User: The target is prebacteriocin from Companilactobacillus: MNDKTEKLMRLVDTAAQEDVVKADKDLYGAMMKAYKDLSEDKNIVSVSGKLSSQINRYLLTHQYKAPKSVVELGQKLQKPIADRWGHVNPMNLG
The starting minibinder is: SLKKVLKAIDKIFKKYGIPADKFEQVASVVMQILEESLNAEGKNFVINIVTFLVADYKIKKYGPDADLDKEIKEIKAILRKVLFN

This is the structural model for those sequences.
Amino acid sequence: MNDKTEKLMRLVDTAAQEDVVKADKDLYGAMMKAYKDLSEDKNIVSVSGKLSSQINRYLLTHQYKAPKSVVELGQKLQKPIADRWGHVNPMNLG
Amino acid sequence: SLKKVLKAIDKIFKKYGIPADKFEQVASVVMQILEESLNAEGKNFVINIVTFLVADYKIKKYGPDADLDKEIKEIKAILRKVLFN
């Protein structure tokens, strides 16, 4: 398991500890599944996409009150997805 | 600027018939994301969540076979130009 995967797993674990996350069983379940899939070295792009969709749903239903750890996780999940895109687009498109 | 991004999203939503309550939802989230991060990751997150909301709305209204490819590509292009300009 590589360093990128380990760092993402730590971000997932941090966000999953939030009480408001635990109270949302769909988001918490998605985080637990993502943690397990990453620990099994499954495709990081696929895992990131699935978890990102659940984070998007959560943020859109929670009126600017999401914990910073959830927002940070959402941001860091974009890097695996953007890497698939990024080799055809410069990092700073003007 | 945040105002320019929100104006672009509002224009997109009006063009594609997305209701005002959906714009208010996404505007709140966009503000939170960009307040915490103005780097490429934050900007890509904004593009992703806006396209997610539009896709989700269209699929729920028109069914899972809704043809969204052209709409999603246009939305991404507009948002990338505004966010990375």
Where do they meet?

Expert: The binder's second and third helices lie against target helices spanning Ser52 to Leu60 and Lys68 to Lys79, and the loop between them. All structures and binding outcomes here are computed predictions, not measurements.

User: Binder Phe45, in the third helix, touches target Leu59, Gly74, Gln75 and Gln78. What does Phe45 to Asn do to binding?

Expert: Predicted binding becomes much weaker. No reliable pose emerges, probably because a small amide cannot replace the ring's broad packing surface.

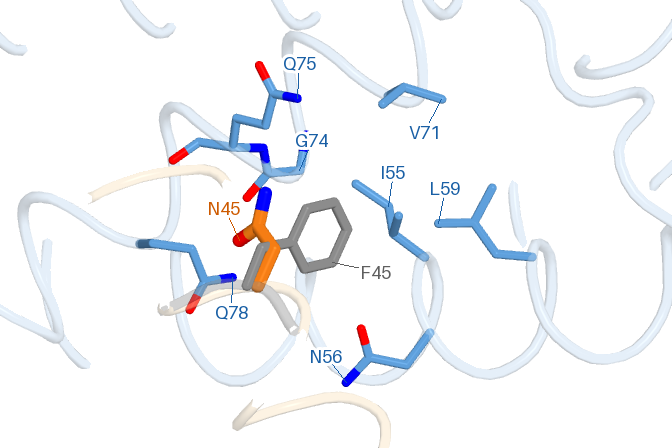
Phe45 to Asn overlaid on the parent pose, old side chain gray and new orange, with target residues including Leu59 and Gln75 blue. These views use one predicted model apiece and draw its polar contacts as dashes; the discussion ignores those that don't recur across predictions.

User: Binder Ile49, a turn along, touches target Asn56, Leu59 and Leu60. True or false: Ile49 to Trp changes binding very little.

Expert: False; modelled binding deteriorates sharply. The binder's placement becomes uncertain, suggesting that tryptophan is too bulky here.

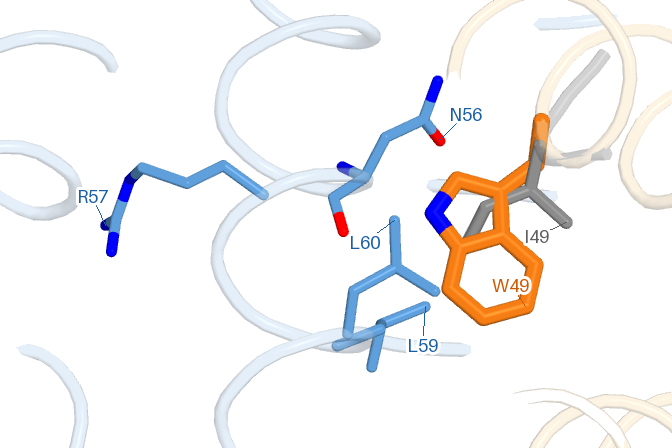
Ile49 to Trp overlaid near target Asn56, Leu59 and Leu60.

User: Binder Phe84, in the fourth helix, makes no lasting target contact. Does Phe84 to Val hurt?

Expert: Yes, it hurts predicted binding. Valine makes none either, so contacts don't explain the loss.

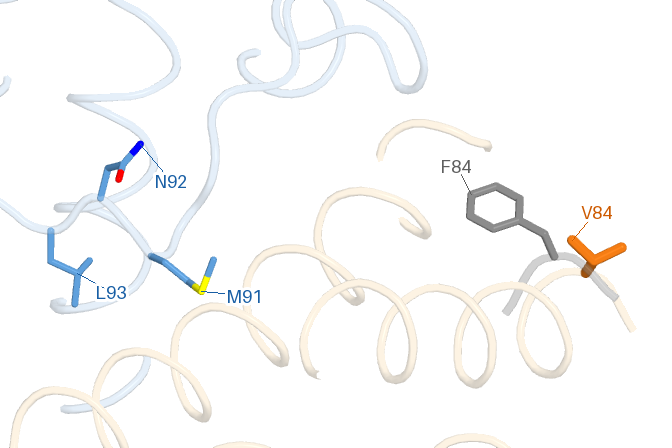
Phe84 to Val, with target Met91, Asn92 and Leu93.

User: Binder Asn44 grazes target Gln78, while binder Asn48 touches it and hydrogen-bonds to target Ser52 and Asn56. Is Asn44 to Gln with Asn48 to Ser likely to be harmful?

Expert: No, it is predicted to help, and this design becomes the parent sequence for further edits. Gln44 rests against target Gln78, Ser48 bonds to target Asn56, and binder Phe45 gains target Val71. The smaller serine may let the helix settle closer, though this pair alone cannot show that.

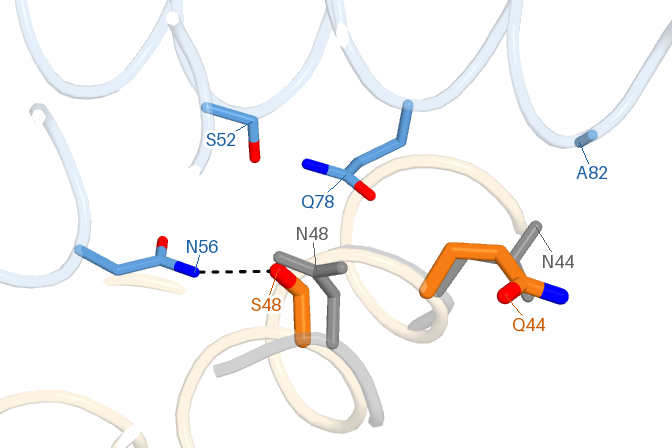
Asn44 to Gln and Asn48 to Ser, with target Ser52, Asn56 and Gln78.

User: How does predicted affinity change on reverting binder Gln44 to Asn, beside target Gln78?

Expert: It holds about steady. Asparagine keeps that contact, pointing to Ser48 as the source of the earlier gain. The parent sequence retains Gln44.

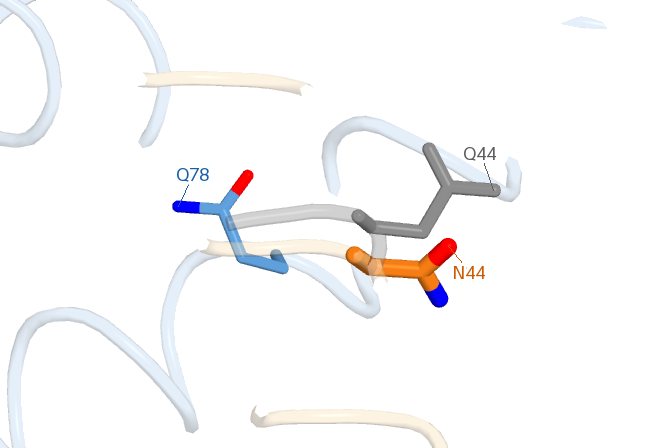
Gln44 to Asn, with target Gln78.

User: Binder Phe45 now touches target Leu59, Val71, Gly74, Gln75 and Gln78. Is Phe45 to Asp affinity-enhancing, affinity-reducing or neutral?

Expert: Strongly affinity-reducing in the prediction, with no dependable pose. Burying a carboxylate against nonpolar residues is probably costly.

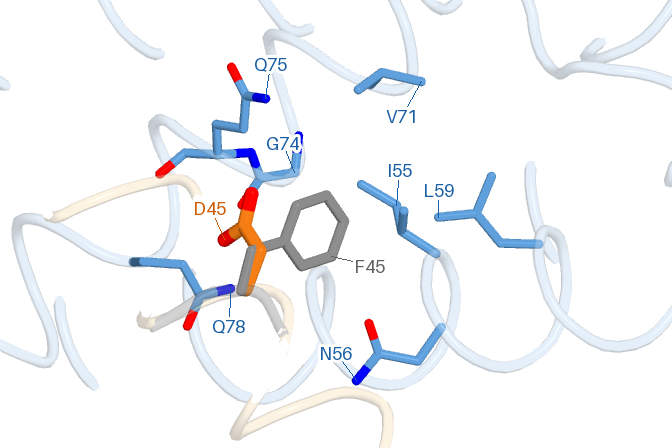
Phe45 to Asp overlaid near target Leu59 and Val71.

User: Binder Phe52, in the third helix, lies against target Ser53, Asn56, Arg57 and Leu60. What follows from Phe52 to Ile?

Expert: Predicted binding becomes much weaker. Isoleucine keeps only target Asn56 and Leu60. The binder shifts toward target Gln63 and Tyr64, and its Gln25 loses a hydrogen bond to the target's Leu60 backbone. The branched side chain may fit poorly here.

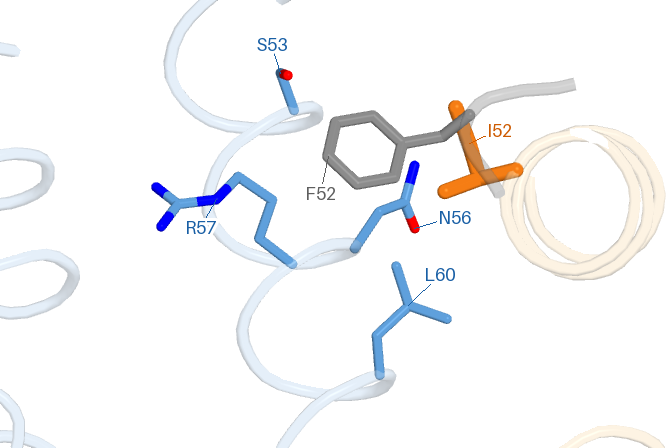
Phe52 to Ile, with target Ser53, Asn56, Arg57 and Leu60.

User: Binder Ile33, in the second helix, brushes target Gln75. True or false: Ile33 to His makes little difference.

Expert: False; computed binding deteriorates greatly. Histidine reaches target Val71, but the pose shifts and binder Val29 leaves target Leu59. A polar ring may suit this nonpolar patch badly.

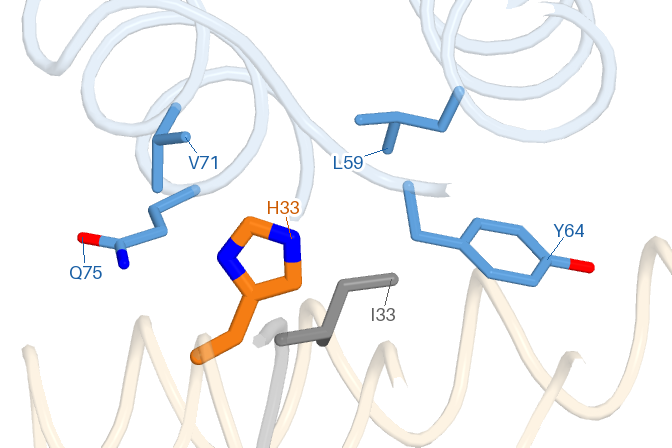
Ile33 to His, with target Val71 and Gln75.

User: Binder Gln25 and Phe52 both contact target Leu60. Does Gln25 to Ile with Phe52 to Leu hurt?

Expert: Yes, predicted binding suffers badly, leaving no trustworthy pose. Isoleucine cannot make glutamine's hydrogen bond, but either edit could be responsible.

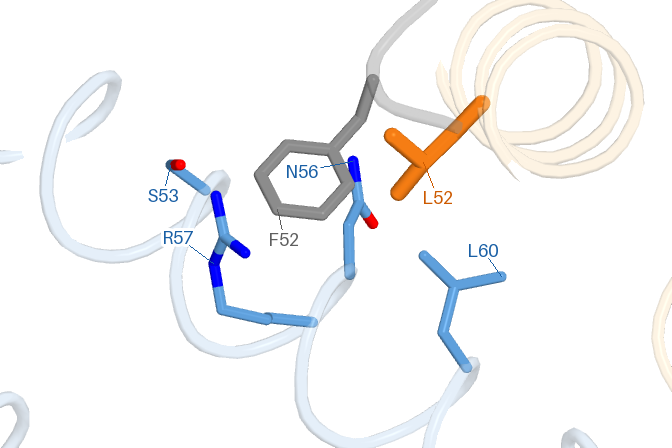
Phe52 to Leu, with target Asn56, Arg57 and Leu60.

User: Binder Phe45 covers target Gly74 and its neighbours, while binder Asp56 has no regular partner. Is Phe45 to Ile with Asp56 to Asn likely to be harmful?

Expert: Yes, it is expected to be very harmful. No clear pose forms. Losing the ring is a plausible cause, though not isolated here.

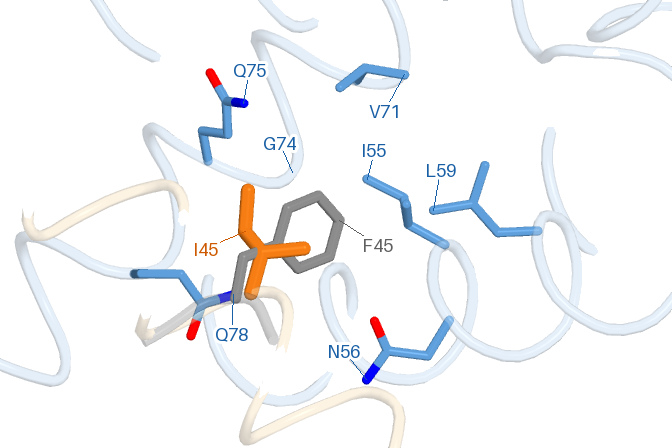
Phe45 to Ile overlaid near target Val71 and Gly74.

User: At that same patch, describe the effect of binder Phe45 to Arg.

Expert: Predicted affinity falls steeply, and the pose is unresolved. Arginine is large, but flexible and charged, so size alone seems insufficient.

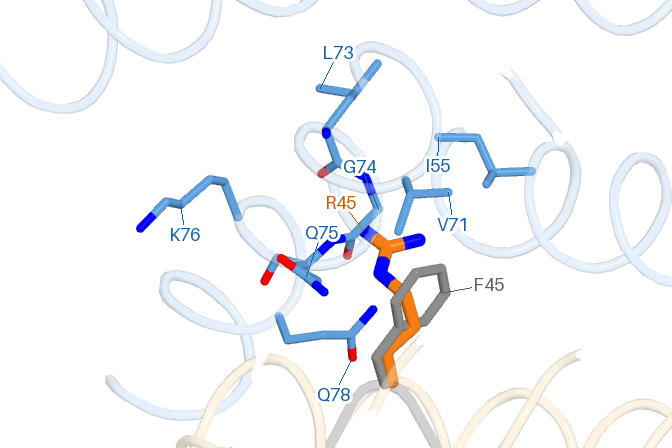
Phe45 to Arg overlaid near target Gly74, Gln75 and Gln78.

User: Binder Val29 touches target Leu59 and Leu60, and binder Leu53 touches the latter. How would you categorise Val29 to Lys with Leu53 to Ile?

Expert: Strongly affinity-reducing, as modelled, without a settled pose. A charge among leucines may be costly, though isoleucine could contribute too.

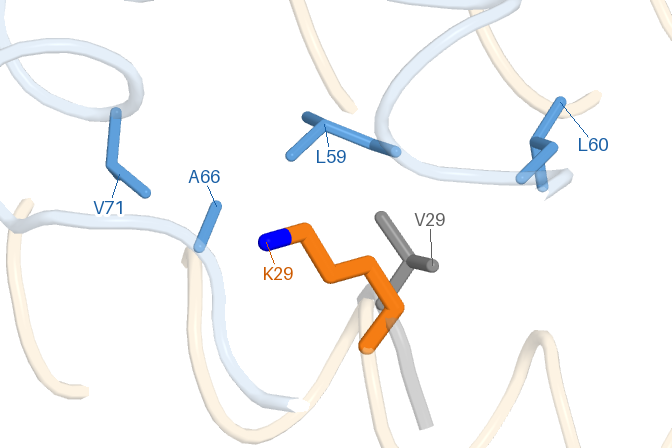
Val29 to Lys overlaid near target Leu59 and Leu60.

User: Binder Gln44 meets target Gln78, and binder Ile49 meets target Asn56 and Leu59. What does Gln44 to Thr with Ile49 to Leu do?

Expert: Predicted binding becomes far weaker. Those contacts persist and Leu49 adds target Tyr64, but the pose shifts. Altered branching at either position may disturb the fit.

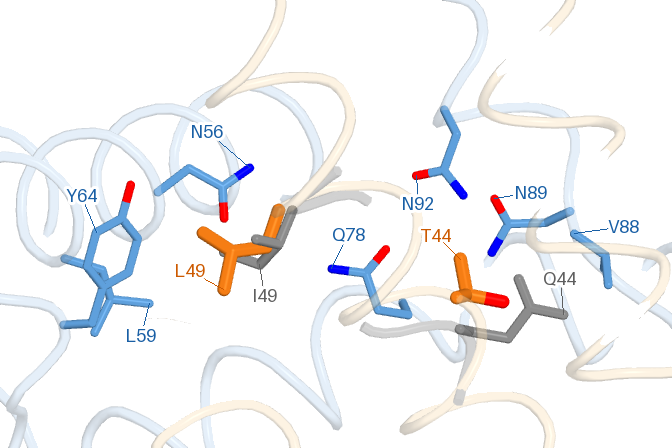
Gln44 to Thr and Ile49 to Leu, with target Leu59, Tyr64 and Gln78.

User: Binder Glu41 forms a salt bridge with target Lys76, beside the patch under binder Phe45. True or false: Glu41 to Ile with Phe45 to Leu changes little.

Expert: False; predicted binding deteriorates severely. The pose shifts, Ile41 touches target Gln75 and Lys79 without a salt bridge, and Leu45 misses target Leu59 and Val71. Both losses may matter.

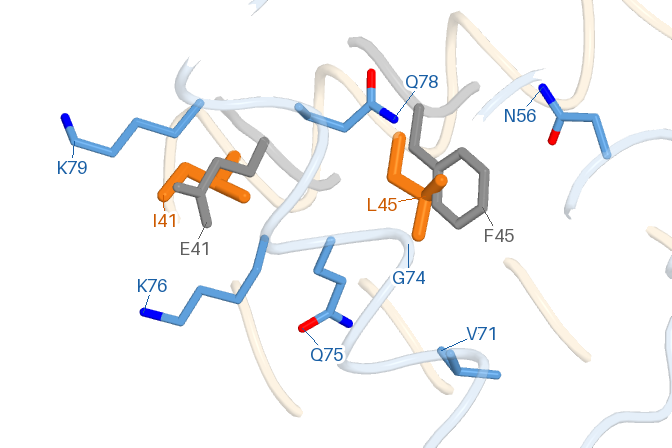
Glu41 to Ile and Phe45 to Leu, with target Val71, Gln75 and Lys76.

User: Binder Phe52 still covers target Ser53, Asn56, Arg57 and Leu60. Does Phe52 to Ala hurt?

Expert: No, it helps predicted binding and joins the parent sequence. Alanine touches only target Asn56, and the binder shifts, bringing its Gln25 and Val26 onto target Tyr64. Isoleucine gives a similar shift yet fares badly, so the shift alone explains little. Alanine's small size and preference for helices may suit this arrangement better.

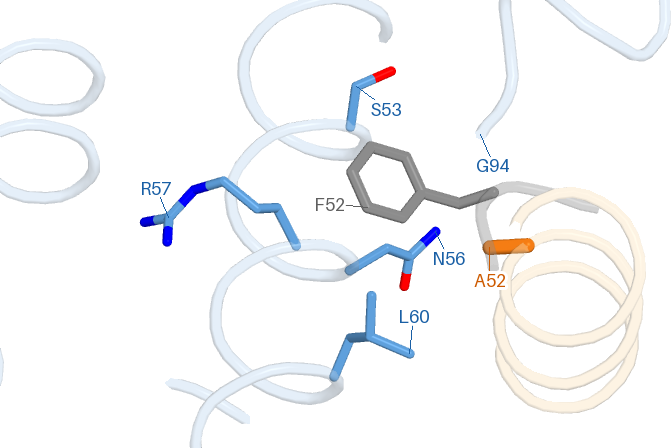
Phe52 to Ala, with target Ser53, Asn56, Arg57 and Leu60.

User: Binder Gly42 skims target Gln75, while binder Phe45 contacts target Val71, Gly74, Gln75 and Gln78. Is Gly42 to Leu with Phe45 to Ser likely to do harm?

Expert: Yes, great harm is predicted, with no convincing pose. Ring loss is again a suspect, although leucine might also crowd the site.

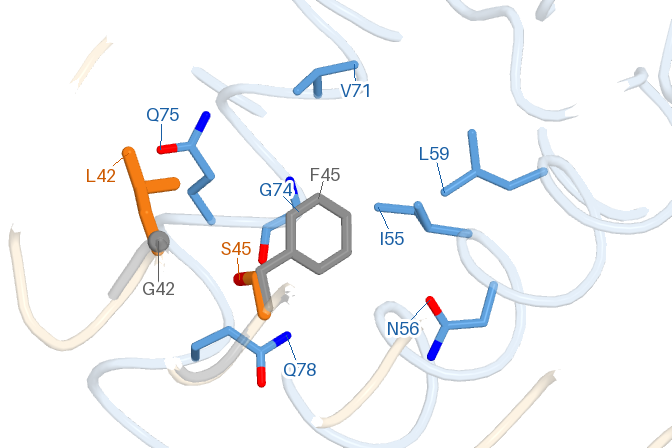
Gly42 to Leu and Phe45 to Ser overlaid near target Val71 and Gln75.

User: Binder Leu53 lightly touches target Leu60 and Tyr64; binder Leu68, in the fourth helix, has no stable target contact. Describe the effect of Leu53 to Val with Leu68 to Asp.

Expert: Predicted affinity falls sharply. Val53 meets target Tyr64 and Asp68 gains no partner, so contacts offer little explanation. The new charge might destabilise the binder's fold.

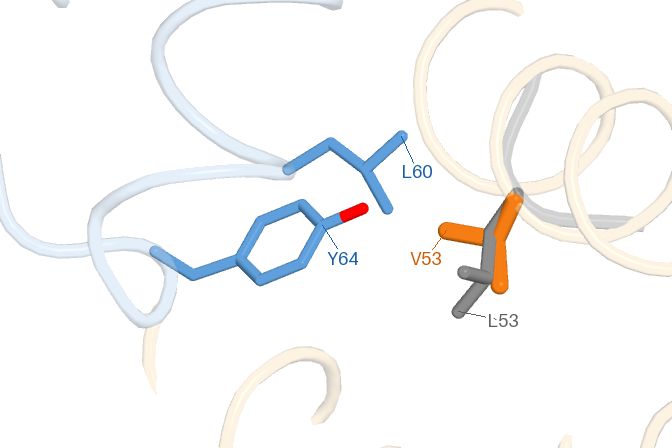
Leu53 to Val, with target Leu60 and Tyr64.

User: Binder Ile49 now rests on target Leu59 and Tyr64. Categorise Ile49 to Thr.

Expert: It is predicted to be strongly affinity-reducing. Threonine hydrogen-bonds to target Asn56, which apparently cannot repay the lost nonpolar packing.

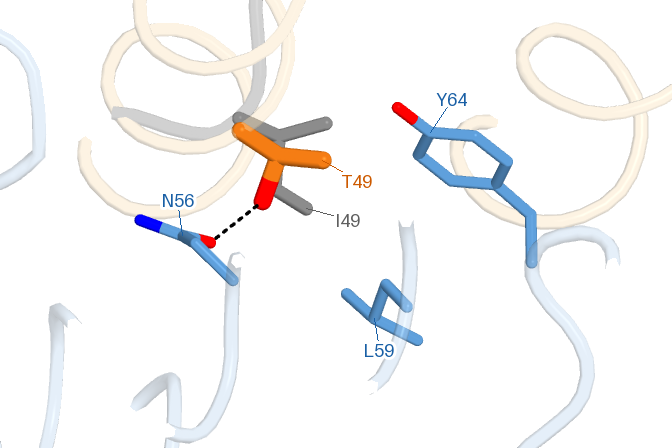
Ile49 to Thr, with target Asn56, Leu59 and Tyr64.

User: Binder Val29 now touches target Tyr64, and binder Gly42 grazes target Gln75. What is the consequence of Val29 to Leu with Gly42 to Ala?

Expert: Predicted binding becomes stronger, and both edits are kept. Leu29 spans target Leu59 and Tyr64, while Ala42 still hardly reaches target Gln75. Binder Glu36 gains a salt bridge with target Lys68. Leucine may fill a gap and alanine may steady the helix, but their shares are unknown.

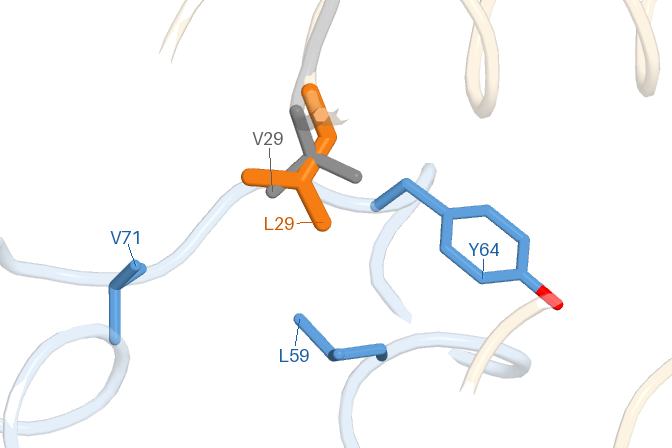
Val29 to Leu, with target Leu59, Tyr64 and Val71.

User: Which design is best overall?

Expert: That last one, predicted to bind far better than the start, with a confidently modelled interface. It carries Leu29, Ala42, Gln44, Ser48 and Ala52: SLKKVLKAIDKIFKKYGIPADKFEQVASLVMQILEESLNAEAKQFVISIVTALVADYKIKKYGPDADLDKEIKEIKAILRKVLFN

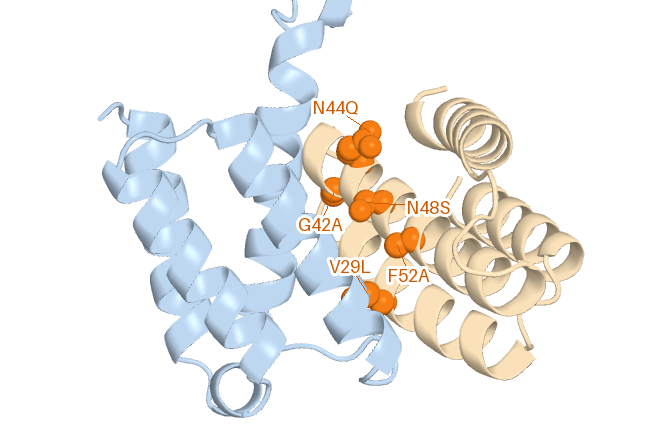
The final complex, target pale blue and binder pale orange, with side chains that differ from the start as orange spheres.

User: What does this target want from a binder?

Expert: The predictions favor a closely fitted nonpolar core: the ring of binder Phe45 against target Ile55, Val71, Gly74 and Gln75, binder Leu29 and Ile49 against target Leu59 and Tyr64, and binder Ile33 against target Val71. Beside target Asn56 they favor small side chains, binder Ser48 and Ala52. At the edge, binder Glu36 and Glu41 pair with target Lys68 and Lys76, and binder position 44 accepts either amide. They argue against replacing the binder's Phe45, putting polar or charged groups in that core, oversizing position 49, or placing isoleucine at 52.